The target was a DUF4488 domain-containing protein from Flavobacteriaceae, possibly a single domain of a larger chain. Its binding site spread across strands, loops and a short helical stretch, mixing aromatic and aliphatic side chains with polar and charged ones. The binder was a 114-residue nanobody, numbered here sequentially along the chain. All structures and binding outcomes were computed, not measured.

Target sequence: MKKIIKQSVFAITVMMTIISCGVQKVNSPKDDLIGTWQMCNAAGEVEENLYGNKNQIRYKIISSDKFTLIDLNSKHKQVLNSFVGSYTIDKDVYTEHILYTNSNFNTLLGDTFSYKYKIEDDLLTIEGIGNPYNEIWKKVE

Starting nanobody: QVQLVETGGGLVQPGGSLRLSCTASGFKIIVYASTWYRQAPGKQRELVAVISPAGDETNYTDSVRGRFTISRDNTKNMVYLQMNSLKPEDTAVYYCNVVNSKSWGQGTQVTVSS

Predicted starting complex, target first:
């Protein structure tokens, strides 16, 4: 009897832990955006020759309340440029607010950019609203 | 409201120099790489030069490499093309653009003739 009671309490505790982990799934629009994204060419392919410039890579890193854009030179292993900000989502509109920049991007400080966005599988497509920026991003984790 | 305006074209003799300017309004060009294209009569528009957003990397088509220099002044929202040792084959309308933008300016005519 004592062995059976101890095994039952252990099994219930393990079951409750598993159930708690399984209930944590959240399917909000923010959850789909959270991650590390790499900028693609016009064909939706990831490449280092971004914008016809060899050795350029651009990441967008999105957390629950912040975004970061980082430009890298892959040949020289350098971080070149970045800006950091907050974002909002309203239906299919994604809006970035730039709060911090490095010196090269200081003219962007305080700017707001809005995009119509769509996520299909691991691709994020954004189309600028009131700006000319049209971008394809691939989730890379 | 999004506009790109090219200036600085003109008539020059072979071996001469011109400096083209591109002024953007309604958006900031620093976010993206900037380009110069040209279109000669009866030909397709071709890429001439590209500059990275920070200005740390440039690239050129082979026919202009060593003669043309792309640069940018992000505080003025401007891109430049310094054209030296001009040849009759450089005669074209020159356009600036921002990569992935569908916005084009009217261009500026460069004519190289003796």

In the starting model, the nanobody's CDR1 lay against target Phe105, Leu108, Pro132 and Tyr133, with its Lys28 forming a salt bridge to target Asp111. CDR2 reached target Tyr51, Asn73, Leu80 and Phe105, while Asn100 in CDR3 hydrogen-bonded to the backbone of target Asn134. Each round mutated the best design so far, the parent.

According to the prediction, Y32G/A54G in round 1 made the binder better at holding the target. In CDR1, Tyr32 had rested against target Met39, Tyr133 and Glu135, hydrogen-bonding to the last; glycine only grazed target Arg58 and Tyr133. Position 54 in CDR2 stayed in faint contact with target Asn81. However, binder Ile29 gained a backbone hydrogen bond to target Tyr133, Val31 reached target Phe113, and Val98 met target Pro132. Removing bulk may have let the loops settle closer. This variant became the parent.

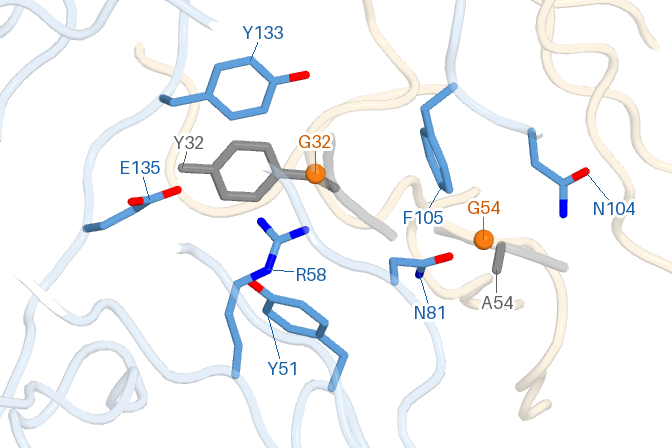
Y32G/A54G near target Arg58, Asn81, Tyr133 and Glu135, with old side chains gray, new ones orange and target residues blue. In every panel, a dashed line is a polar contact in that particular model; only those that persist from model to model count as bonds in the text.

Engineered into the parent in round 2, P53R loosened predicted binding drastically. Pro53 in CDR2 had lightly brushed target Gln56, Arg58, Asp71 and Phe105, and the variant could not be placed reliably. A long cation may have been unwelcome beside target Arg58, or the loop may have needed proline's rigidity.

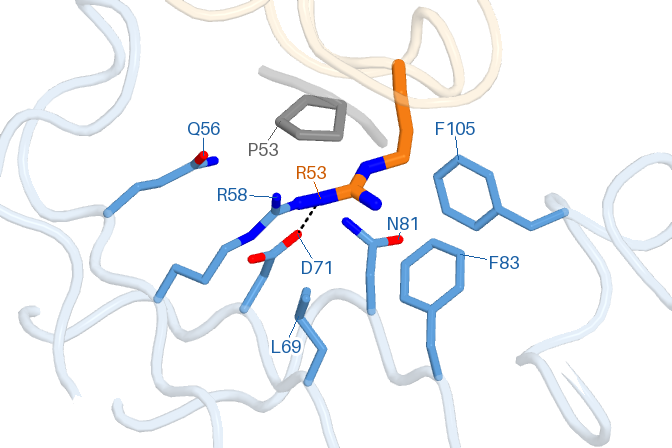
P53R among target Gln56, Arg58, Asp71 and Phe105.

In round 3, I29L/G32Y made computed binding weaker. The restored Tyr32 lay against target Arg58 and Tyr133 and recovered its hydrogen bond to target Glu135, but Leu29 lost the backbone bond to target Tyr133. Binder Val50 and Asn59 also let go of target Tyr51 and Gly52, respectively. The tyrosine's contacts may have come at its neighbors' expense, though either mutation could have been responsible.

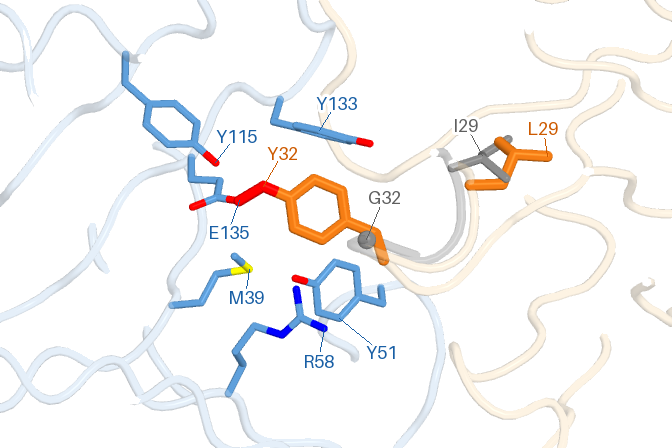
I29L/G32Y with target Tyr51, Arg58, Tyr133 and Glu135.

Modelled engagement of the target by the G32E/P53L variant waned in round 4. Glu32 gained a salt bridge to target Arg58 and a hydrogen bond to target Tyr51, but sat near the like charge of target Glu135. Leu53 leaned on target Asn81 and Phe105. Meanwhile, binder Ile29 and Val31 lost their backbone hydrogen bonds and Phe27 left target Tyr133, suggesting that the new contacts displaced CDR1.

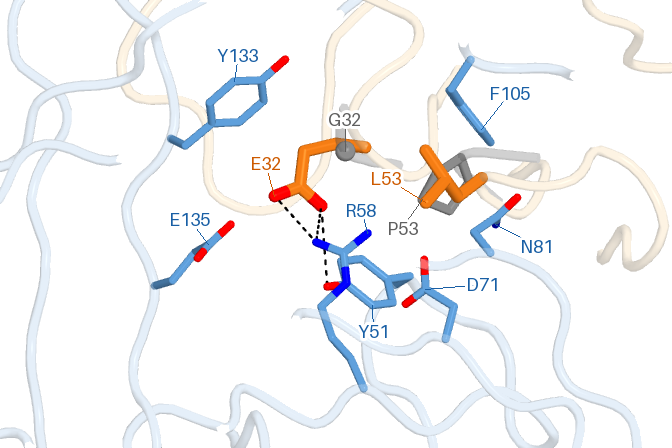
G32E/P53L with target Tyr51, Arg58, Asn81, Phe105 and Glu135.

Following V98L in round 5, the complex was predicted to be about equally stable. Leucine at this CDR3 position covered target Pro132 and Tyr133 just as valine had, so either aliphatic side chain seemed to suit the rings. Binder Asn100 lost part of its hold on target Asn134 without evident cost. The parent was kept.

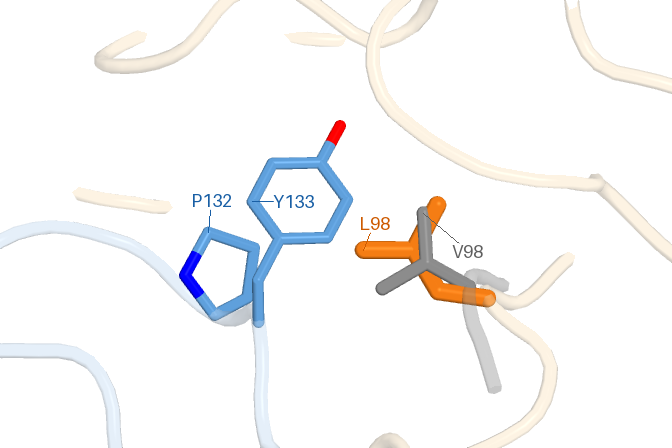
V98L beside target Pro132 and Tyr133.

Round 6 introduced F27Y/I29F, which by the prediction left the binder worse at holding the target. Tyr27 kept the phenylalanine's contacts with target Pro132 and Tyr133 and added target Asn131. Phe29, however, only skimmed target Tyr133, without the backbone hydrogen bond, and binder Asn100 lost its bond to the backbone of target Asn134. The larger side chains may have shifted CDR1 and CDR3 along this edge.

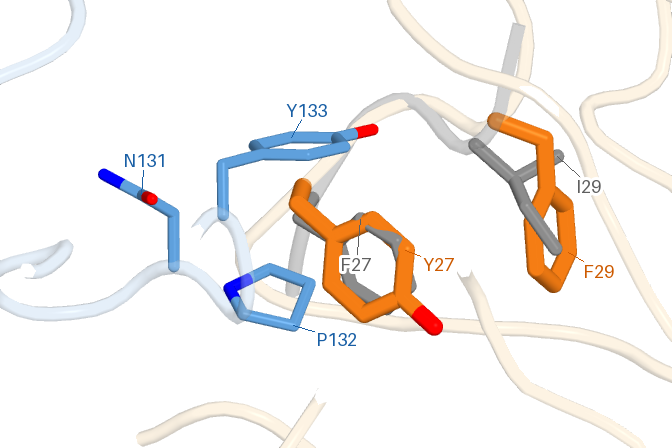
F27Y/I29F next to target Asn131, Pro132 and Tyr133.

Built into the parent in round 7, K28Y/N100I severely loosened computed binding. No trustworthy binding mode emerged. Lys28 had paired with target Asp111, lain along target Leu108 and hydrogen-bonded to target Thr107 and Tyr133, while Asn100 had bonded to target Asn134. Tyrosine cannot supply the charge, nor isoleucine the amide, so either loss could have mattered.

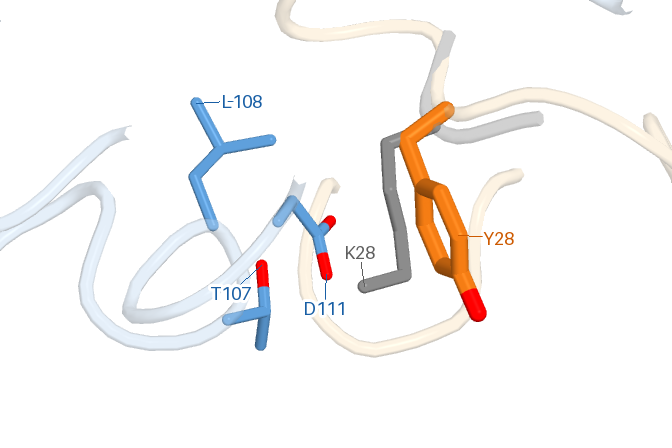
K28Y, laid onto the earlier design's pose, with target Thr107, Leu108 and Asp111.

V31T/A33Y, in round 8, made predicted binding weaker. Thr31 kept valine's contacts with target Leu108, Phe113 and Tyr133 and hydrogen-bonded to that tyrosine, but lost the backbone bond to target Arg58. Tyr33 pressed against target Tyr51 and Gln56, where alanine had scarcely reached the former, and binder Ile29 lost its backbone bond. A hydroxyl in a greasy patch or the added ring could have disturbed CDR1.

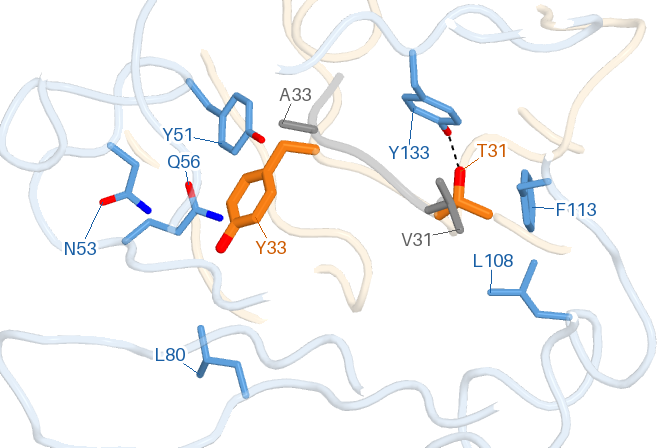
V31T/A33Y with target Tyr51, Gln56, Leu108, Phe113 and Tyr133.

Computed engagement by the I30L/V31N variant fell sharply in round 9. Ile30 had nestled against target Phe105 and Leu108, and Val31 against target Leu108, Phe113 and Tyr133. With no dependable model of the variant, the cause was uncertain, but burying a polar amide there would be costly, and leucine's different branching might have spoiled the fit.

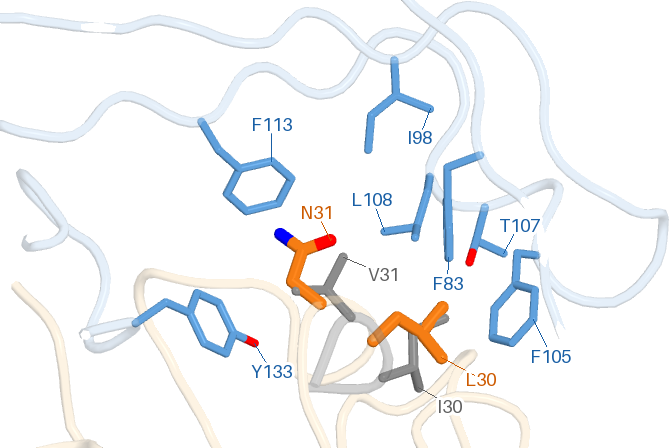
I30L/V31N among target Phe105, Leu108, Phe113 and Tyr133.

Following A33G/T58P in round 10, the modelled complex was more stable. Gly33 grazed target Tyr51 as alanine had, and Pro58 in CDR2 made no lasting contact, whereas threonine had brushed target Asn53. The gains lay elsewhere: binder Ser52 and Pro53 settled onto target Tyr51, and framework Val2 reached target Gly130. Extra room at 33 or a stiffer backbone at 58 may have reseated CDR2. Both mutations were carried forward.

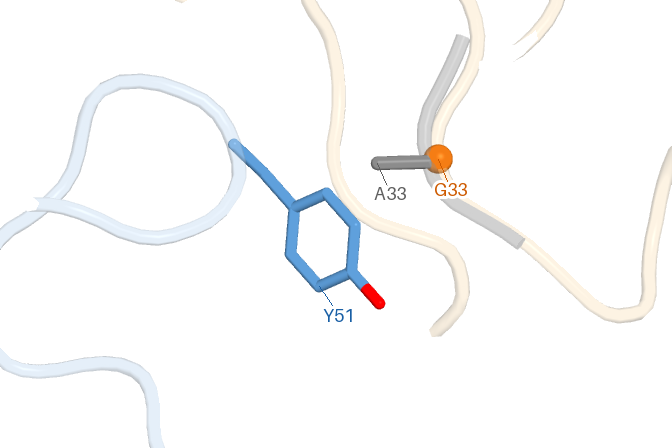
A33G beside target Tyr51.

According to the prediction, G32Y/G54A in round 11 left the binder worse at holding the target. Tyr32 again lay against target Tyr133 and hydrogen-bonded to target Glu135, and Ala54 met target Leu80. But the backbone bonds from binder Ile29 to target Tyr133 and binder Asn74 to target Thr107 disappeared, as did a salt bridge between binder Lys102 and target Glu127. Restoring both original side chains seemed again to cost contacts elsewhere.

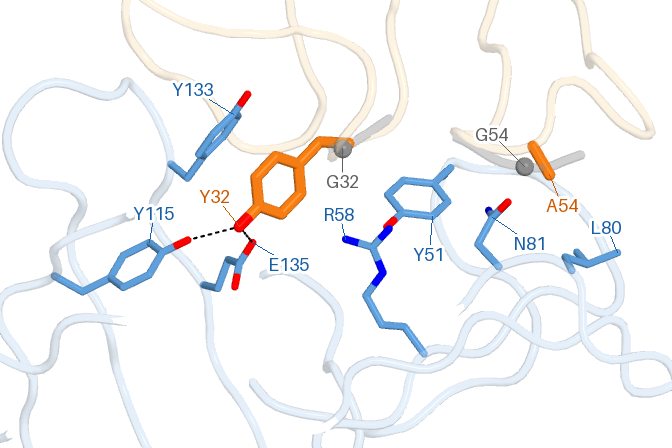
G32Y/G54A with target Arg58, Leu80, Tyr133 and Glu135.

Engineered into the parent in round 12, V31P/G54A roughly preserved predicted binding. Pro31 lost touch with target Phe83 but retained target Leu108, Phe113 and Tyr133 and the backbone bond to target Arg58, consistent with a compact nonpolar residue sufficing here. Ala54 again met target Leu80, and binder Lys102 again lost its salt bridge. Unless proline masked a penalty, this pointed to Tyr32 as the liability in round 11. The parent stayed.

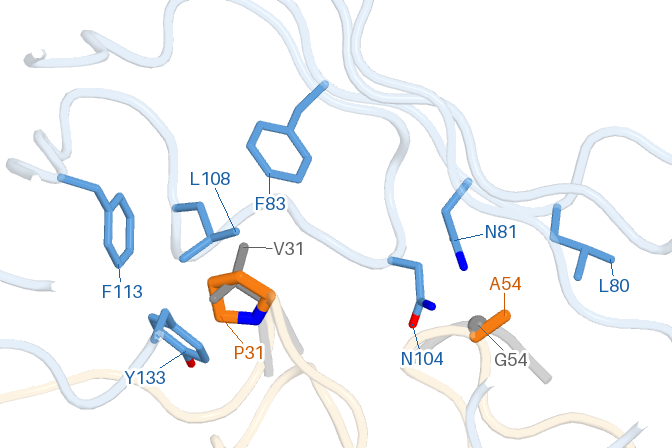
V31P/G54A with target Leu80, Phe83, Leu108, Phe113 and Tyr133.

In round 13, I29M made modelled binding weaker. Methionine kept the backbone hydrogen bond to target Tyr133; binder Pro53 gained contact with target Phe105, while binder Asn74 lost its bond to target Thr107. These contacts explained little. Since variants with leucine or phenylalanine here also fared worse, isoleucine's β-branch may have helped shape CDR1.

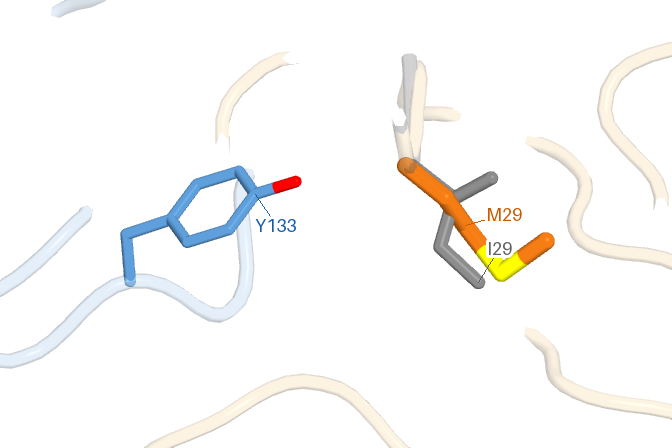
I29M near target Tyr133.

Predicted engagement by the S101T variant waned in round 14. Ser101 in CDR3 had only skimmed target Pro132 and Asn134, whereas threonine sat against target Pro132 and Tyr133, and binder Asn100 gained contacts too. Yet binder Val2, Ile29 and Asn74 all lost interactions, so the extra methyl may have tilted the nanobody, favoring CDR3 at the expense of the rest.

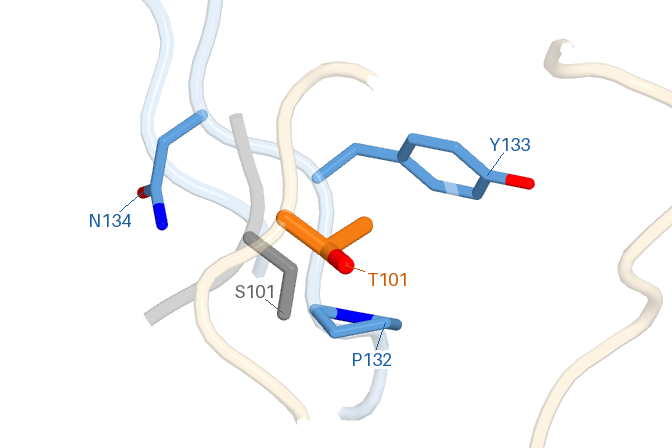
S101T beside target Pro132, Tyr133 and Asn134.

Following I51A in round 15, the complex was computed to be more stable. Ile51 in CDR2 had made no persistent target contact, and alanine merely brushed target Asn53. Binder Val2, Ile29 and Asn74 lost the same interactions as in round 14, so those were evidently dispensable, and the contacts did not account for the gain. Perhaps the smaller side chain let CDR2 relax. This became the parent.

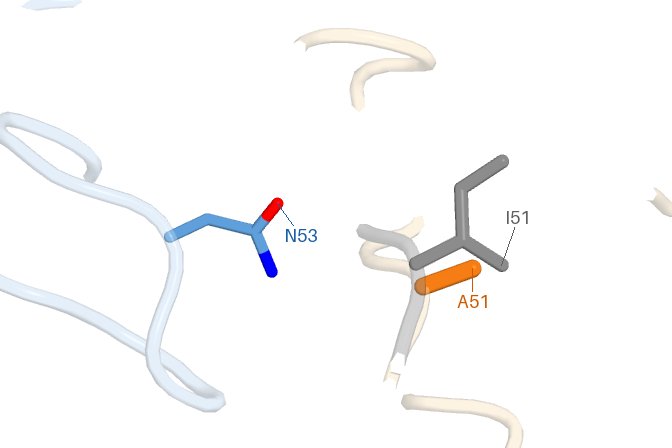
I51A near target Asn53.

By the prediction, F27H/G33L in round 16 made the binder no better or worse at holding the target. His27 exchanged phenylalanine's contacts with target Pro132 and Tyr133 for target Asn131. Leu33 reached target Met39, Leu50 and Tyr51, and binder Ser52 gained contacts with target Asn53 and Gln56, though binder Pro53 left target Tyr51. Gains and losses may have cancelled, and the parent was retained.

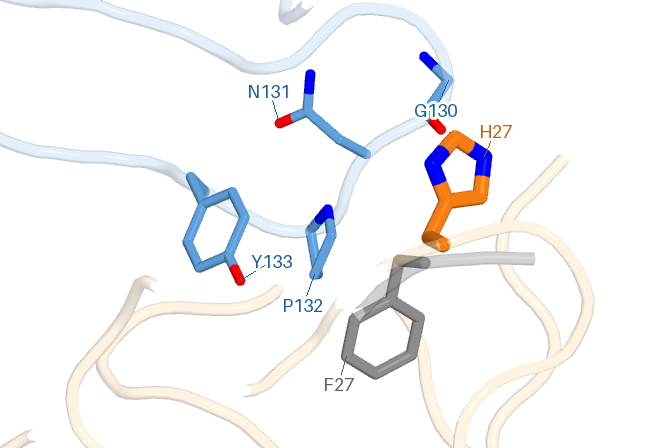
F27H with target Gly130, Asn131, Pro132 and Tyr133.

Introduced in round 17, G54K/N100I greatly loosened predicted binding. The variant found no convincing placement. Gly54 had sat lightly by target Gln56, Leu80 and Asn81, where lysine might not fit. As in round 7, isoleucine removed the amide facing target Asn134, which cast suspicion on N100I, although it was never tested alone.

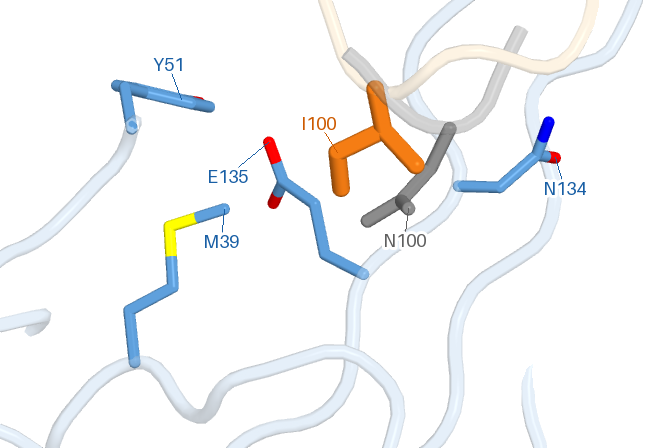
N100I with target Met39, Tyr51, Asn134 and Glu135.

In round 18, G54N/K102G made computed binding far weaker. Again the complex could not be modelled with confidence. Both original residues had touched the target only lightly, Gly54 near target Asn81 and Lys102 near target Glu127 and Asn134. Asparagine may have crowded CDR2, or glycine may have slackened CDR3 while removing a useful charge.

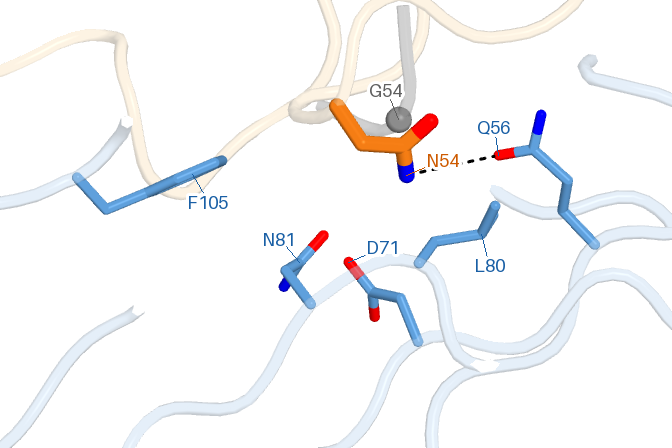
G54N among target Gln56, Asp71, Leu80, Asn81 and Phe105.

The best design overall came from round 15 and carried Y32G/A33G/I51A/A54G/T58P. It was predicted to bind far better than the starting nanobody, with moderate confidence in the modelled interface.

Final nanobody: QVQLVETGGGLVQPGGSLRLSCTASGFKIIVGGSTWYRQAPGKQRELVAVASPGGDEPNYTDSVRGRFTISRDNTKNMVYLQMNSLKPEDTAVYYCNVVNSKSWGQGTQVTVSS

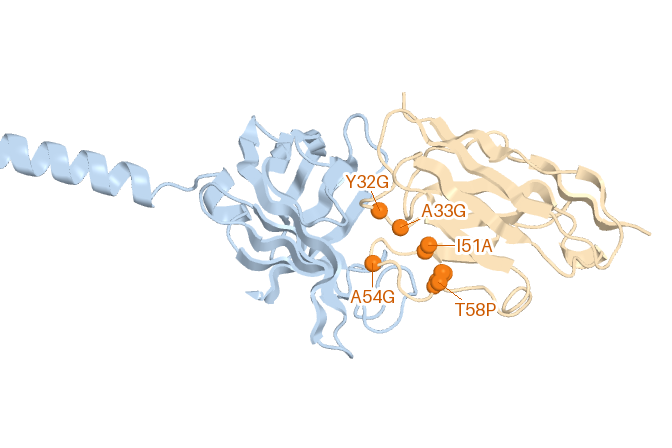
The whole final complex, with the target pale blue, the binder pale orange and side chains that differ from the start as orange spheres.

For this target, the predictions favored compact nonpolar residues at binder positions 30 and 31, covering target Phe105, Leu108, Phe113 and Tyr133: isoleucine at 30, and valine or possibly proline at 31. Phe27 and an aliphatic residue at 98 suited target Pro132 and Tyr133. The polar anchors appeared to be binder Lys28 against target Asp111 and Thr107, the backbone of binder residue 31 against target Arg58, and binder Asn100 against target Asn134. In CDR2, Val50, Ser52 and Pro53 gathered around target Tyr51.

Around these contacts, the predictions mostly favored small residues: glycine at binder positions 32 and 33, alanine at 51, and glycine or alanine at 54, accompanied by Pro58 and the original Ile29 and Ser101. They argued directly against Arg53, Met29 and Thr101 and, less directly because these came in pairs, against polar residues at 31, tyrosine or glutamate at 32, larger side chains at 54, and replacing Lys28 or Asn100. Leaving the loops room to settle generally did more for predicted binding than adding side-chain contacts.